# Reading the interface between a minibinder and a TIGR02647 family protein

The target is a TIGR02647 family protein from Pseudomonadota, or possibly one domain of it. Its site is a largely helical surface that brings together both ends of the chain, with nonpolar side chains flanked by polar ones.

Target sequence: MPFNKDIIEEMNLLKQFPLESTQAGLKIHSDAAPEAIEAMKRLFSKGLVSQEDGGYLTNHGIEISEQVQNVVRVLS

Starting minibinder, 82 residues: SSNSPPRPGETPVQYENREEVMELLRLVAREEFRARRKKKGLSPERIAALDQKHAAELAAAKEGKAFLRVLIRIADEIRRLQ

In silico complex, binder last:
């Protein structure tokens, strides 16, 4: 498989954060799919989101999410 | 292709995050472009040759804006195939 499944799940979460308002965030509920819960924890450990269950994008998270969302838009 | 060097002030974690995401985005773009060339009816040999050429251009684009410009140009080239 050419893609790491974990990073795909992480990028799918990152692209959901609103970029027009950098203070708007995303929280994942405790009853969400286990894959999404674990992906958000990995994003937190990478310094891309503010809390283990999401919160808002960090400055580094904004940079990464912008790149992902821009590429997805071009390729759609 | 070779990895970009770390940016000034970039932590090891930030560097790894950026490189991991960029590699994924290159792979996604190459797969999408292969599919579009196949839809245009190009031979497997021509698809492989163009994929190699475009992969080199995508790897050489070090900044987010440069990467997007290369993506848009390649997408336009494929769209114009007859």

The binder meets the site mainly through its helices 1 and 3. Each candidate is made from the incumbent, the best design so far, and compared with it. All structures and binding outcomes here are computed predictions, and none comes from an experiment.

## Around the target's C-terminus

What happens when R36L puts leucine in place of an arginine on binder helix 1? The candidate scores far below the starting design. Arginine donates a hydrogen bond to the backbone of target L75, and with leucine the binder cannot be placed reliably. Leucine has neither a charge nor a side-chain donor, so it may be a poor partner for the polar backbone at the end of the target.

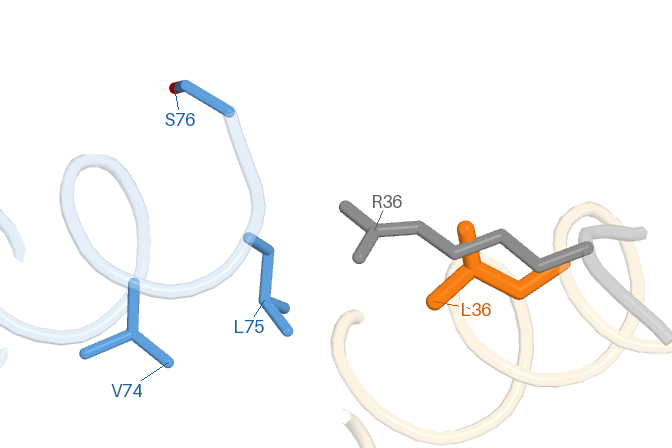
R36L beside target V74, L75 and S76, with the old side chain in gray, the new one in orange and target residues in blue. Each close-up shows one of several predicted models, with close polar atoms joined by dashes; the description keeps to bonds found in a majority of the models.

How does leucine fare one turn earlier, as E32L? This candidate is a far poorer predicted binder, and the starting design stays. The glutamate only grazes target L75, yet its replacement leaves no trustworthy model of the complex. So slight a contact does not explain the loss.

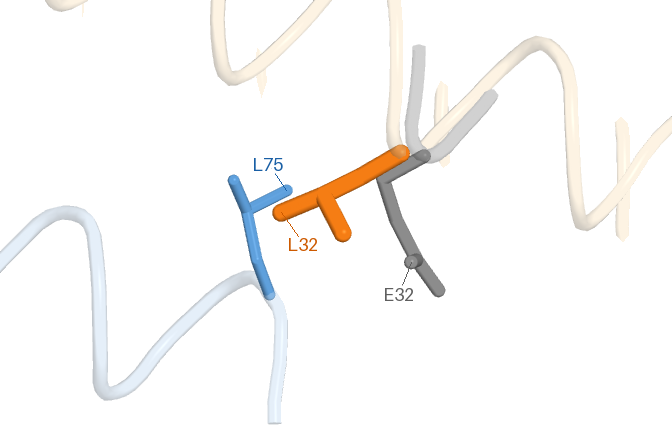
E32L near target L75, with the variant laid onto the earlier design's pose.

What about A75K, on binder helix 3? It outperforms the starting design in silico and becomes the incumbent. Alanine has no lasting contact with the target, whereas lysine hydrogen-bonds to the backbone of target V74 and S76. Carbonyls at the end of a helix often lack partners, and a long side chain tipped with a positive charge plausibly supplies one.

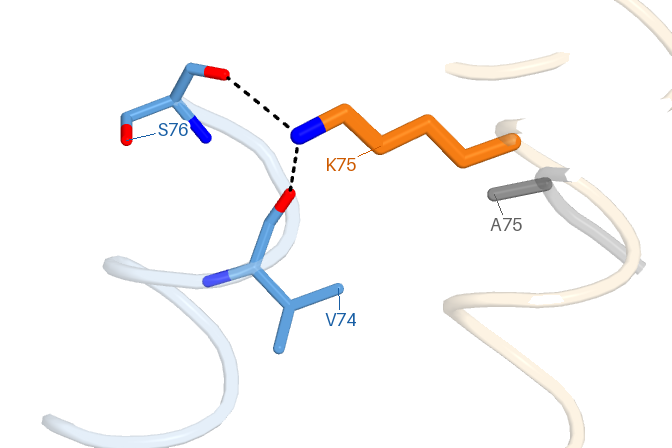
A75K with target V74 and S76.

## Helix 1, the loop before it and helix 3

What does N17F do, exchanging an amide on binder helix 1 for an aromatic ring? The candidate is expected to be a stronger binder, and the mutation is carried forward with A75K. Asparagine lies against target K46 and H60, hydrogen-bonding to H60 and to the K46 backbone. Phenylalanine instead settles among target I7, E10, L14, L43, K46, L48 and I64, and filling this mostly nonpolar pocket probably drives the gain.

The neighbors adjust too. Binder Q14 takes over the hydrogen bonds, and binder E10 comes against target H60. Binder E20 loses its salt bridge to target K46 but escapes the like charge of target E10, while binder L24 parts from target I7.

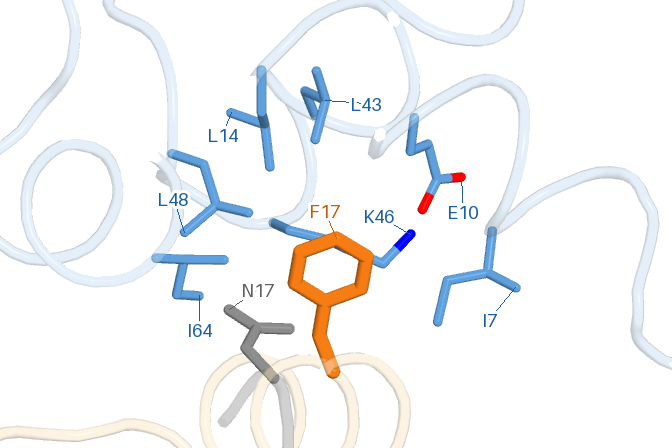
N17F among target I7, E10, L14, L43, K46, L48 and I64.

Where does E10D/I72F land, with a shorter acid in the binder's loop and a larger side chain on helix 3? It is far inferior by the score and is set aside. In the incumbent, binder E10 rests on target H60 and binder I72 on target V74, while the candidate has no dependable bound arrangement. Lost reach or added bulk could be responsible, and the pair cannot tell us which.

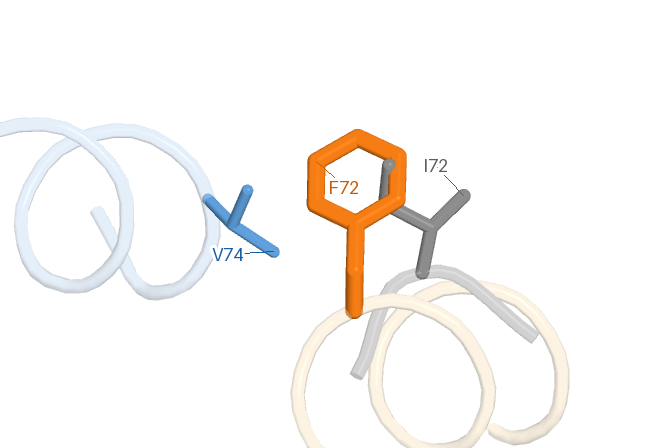
I72F near target V74, with the variant laid onto the earlier design's pose.

And E10H/L25A, which changes the same loop position along with helix 1? It underperforms the incumbent in silico by a wide margin. Binder L25 normally nestles among target M11, Q67, V68 and V71, but here the way the chains meet is uncertain. Alanine could leave a cavity, although replacing the glutamate beside target H60 may matter as much.

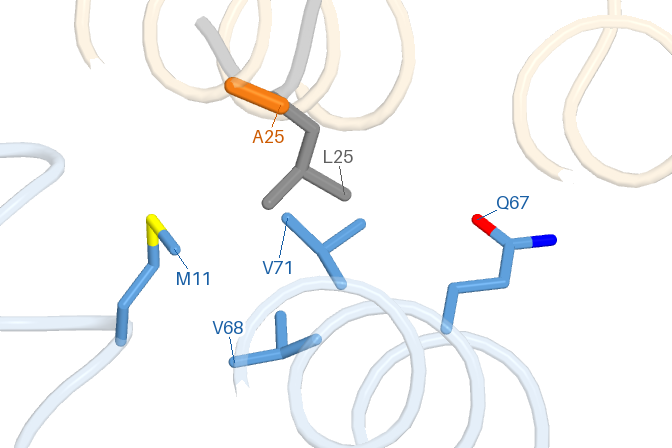
L25A with target M11, Q67, V68 and V71.

Suppose two helix 1 side chains shrink together, as L27V/E32A: what follows? The candidate scores about level with the incumbent, which stays. Valine keeps leucine's contact with target F3, and alanine touches target L75 as glutamate does. Binder position 32 thus appears not to need a charge, suggesting that the trouble with E32L lies in the leucine itself.

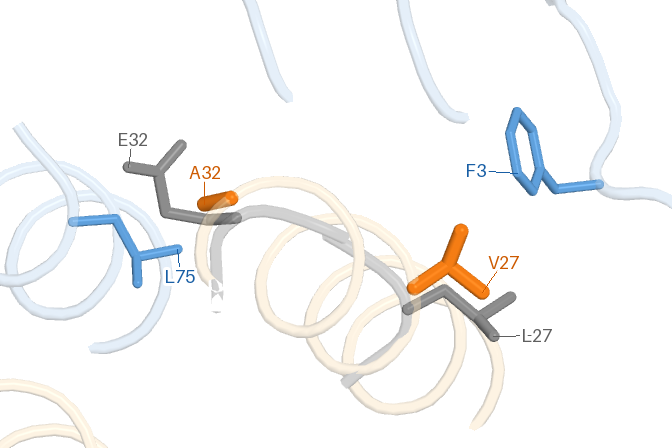
L27V and E32A with target F3 and L75.

What comes of F17S/L71H, which puts polar residues on binder helices 1 and 3? This is expected to be a much weaker binder, and it yields no convincing complex. Serine removes the ring from the pocket around target L14, L43 and L48, while histidine replaces a leucine lying against target V71 and V74. Both plausibly cost nonpolar burial, but their shares cannot be separated.

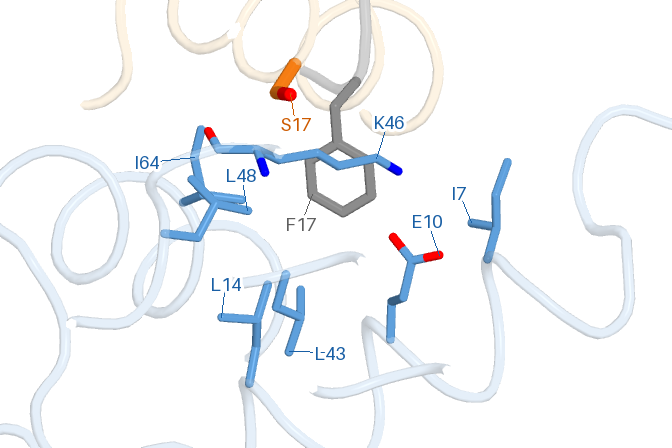
F17S among target I7, E10, L14, L43, K46, L48 and I64.

How does F67S, alone on binder helix 3, compare? It scores far below the incumbent. Phenylalanine covers target V71, and with serine the binder's placement becomes unreliable. A small hydroxyl side chain probably cannot shield that valine, and it may also give the binder's own fold less support.

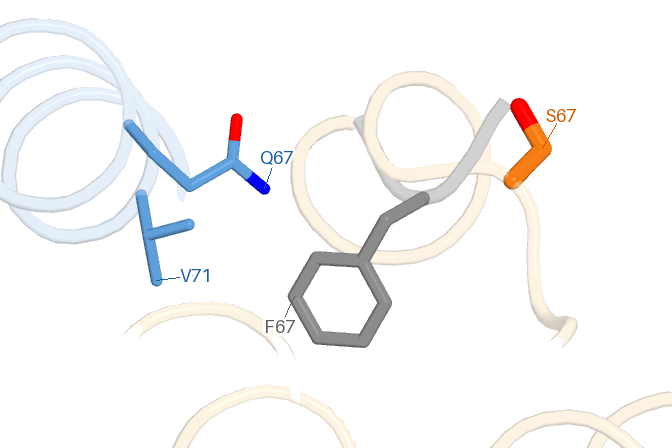
F67S near target Q67 and V71, with the variant laid onto the earlier design's pose.

## Facing the two ends of the target

What should we expect from L24Q/V28I, a turn apart on binder helix 1? The candidate is a better predicted binder, and both mutations join the incumbent. Binder L24 touches target F3 and M11. Glutamine keeps those contacts, adds target N4, I7 and I8, and hydrogen-bonds to the backbone of P2 and N4. At binder position 28, valine only brushes target L75, whereas isoleucine leans on target F3.

An amide suits exposed backbone and a larger aliphatic group suits an aromatic ring, so either mutation could supply the gain. It comes despite the loss of hydrogen bonds from binder Q14 to target H60 and from binder R36 to target S76, and of binder V21's contact with target I7.

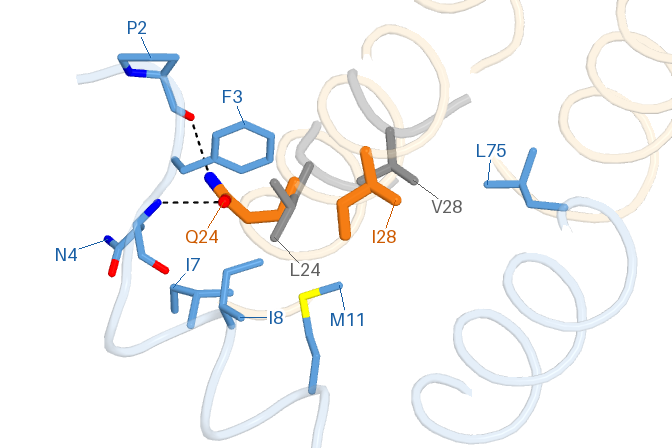
L24Q and V28I with target P2, F3, N4, I7, I8, M11 and L75.

Back at binder position 36, what does R36K do? Predicted binding hardly changes, and arginine is retained. Lysine merely skims target L75, without arginine's backbone hydrogen bond, and binder F17 loses touch with target I64. Set beside R36L, this suggests that a positive or polar side chain matters more than that particular bond.

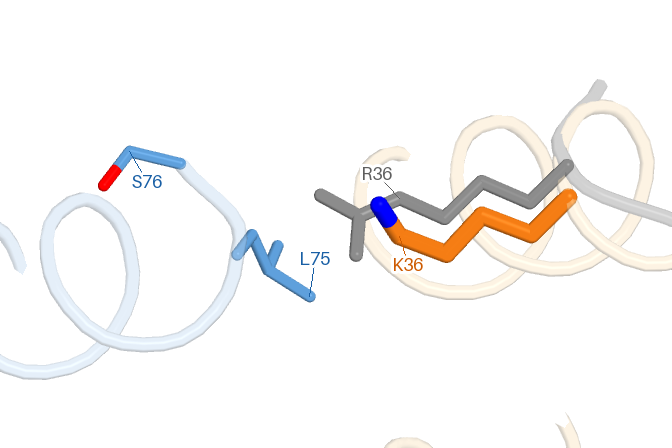
R36K with target L75 and S76.

What if E20V removes a charge from binder helix 1? The two designs perform alike in silico, so the incumbent stands. Valine sits against target I7 just as glutamate does, and binder L25 picks up target Q67. With the salt bridge to target K46 already gone, the acid seems to contribute little.

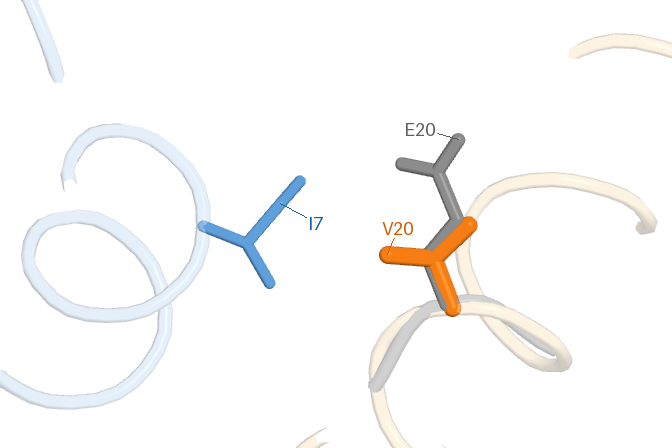
E20V beside target I7.

## The nonpolar face and its margins

How does binder helix 3 respond to F67L? The candidate is roughly equal by the score and is not adopted. Leucine reaches target V71 only faintly compared with phenylalanine, while binder E23 gains contact with target M1 and binder I28 with target I8. Given the result with serine, this position seems to need nonpolar bulk, though not necessarily a ring.

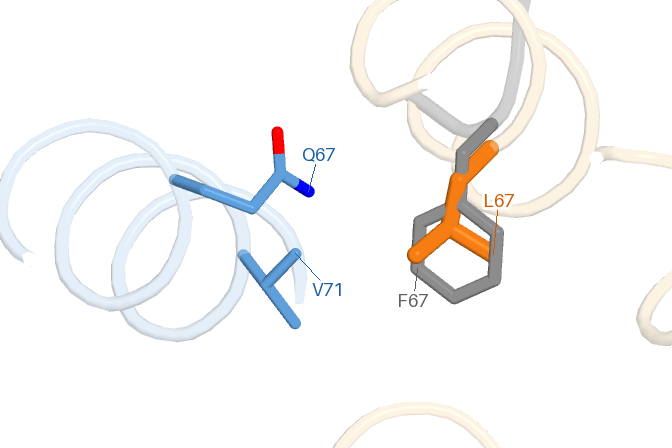
F67L with target Q67 and V71.

What is the effect of a much larger side chain on binder helix 1, L25W? It is expected to bind about as well as the incumbent, which remains. Tryptophan keeps leucine's contacts with target M11, V68 and V71, extends to V72 and L75, and hydrogen-bonds to Q67. Binder E23 also meets target M1, but binder M22 leaves target Q67. There appears to be room for the ring, yet the wider contact brings no predicted benefit.

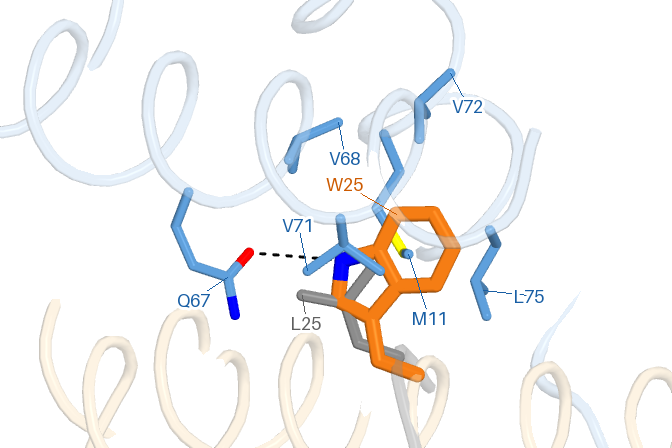
L25W among target M11, Q67, V68, V71, V72 and L75.

And if L27E places an acid on the same helix? The score stays about the same, as does the incumbent. Leucine lies over target P2 and F3, whereas glutamate finds no consistent partner. Binder Q24 loses its hold on target F3 and N4, while binder Q14 regains its hydrogen bond to target H60. As L27V also suggests, this position seems forgiving.

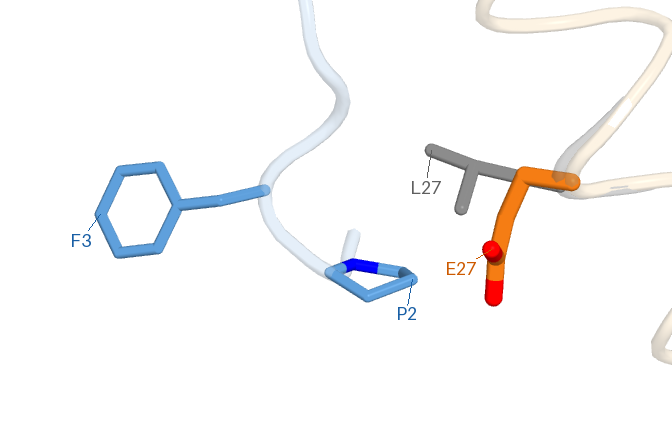
L27E with target P2 and F3.

What does E10N do by itself in the binder's loop? The candidate is a far poorer predicted binder and is dropped. Asparagine does not maintain glutamate's contact with target H60. Binder R7 loses its contact and salt bridge with target E63, which pairs with binder R18 instead, and binder Q24 slips off target M11. The glutamate may help position the loop, which could also contribute to the losses in the candidates carrying E10D and E10H.

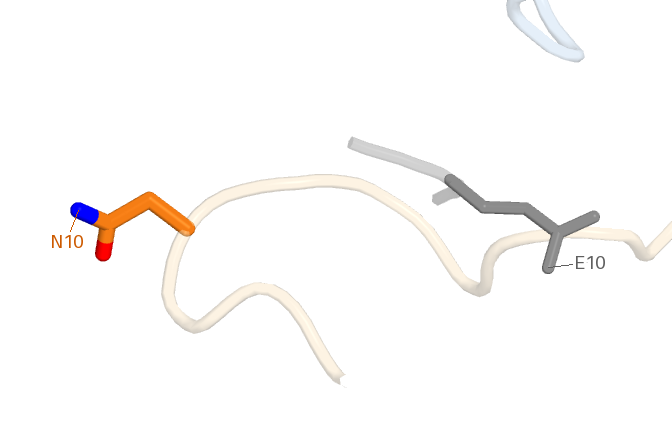
E10N with the old binder laid onto the new pose and no target residue close enough to be drawn.

## The interface as a whole

The best design carries N17F/L24Q/V28I/A75K. It scores far above the start, and its interface is predicted with confidence.

Final sequence: SSNSPPRPGETPVQYEFREEVMEQLRLIAREEFRARRKKKGLSPERIAALDQKHAAELAAAKEGKAFLRVLIRIKDEIRRLQ

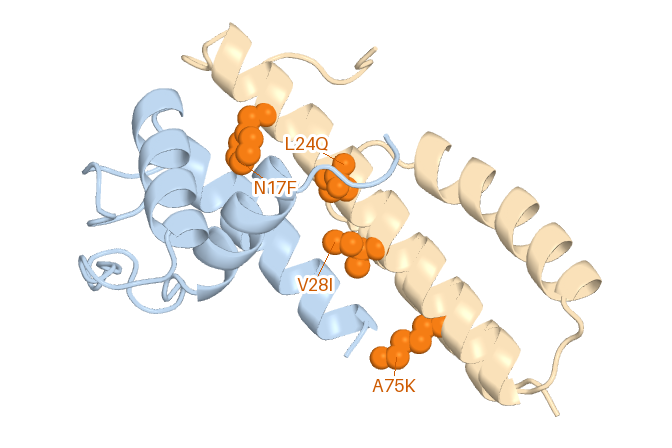
The whole final complex, with the target in pale blue, the binder in pale orange and the side chains that differ from the start as orange spheres.

So what does this target want from a binder? The predictions favor a nonpolar center, with phenylalanine at binder position 17 filling the pocket by target L14, L43 and L48, and phenylalanine or leucine at binder position 67 near target V71. Binder L25, L71 and I72 extend that surface, although the evidence for needing them comes only from paired mutations.

At the margins, the predictions favor lysine at binder position 75 and arginine or lysine at 36, facing the target's C-terminal backbone. They also favor binder Q24 together with I28 at the target's N-terminus, and glutamate at binder position 10 beside target H60. Binder positions 20 and 27 tolerate the changes tried. The choices to avoid in the binder, by these predictions, are leucine at 32 or 36, serine at 67 and replacement of the loop glutamate at 10.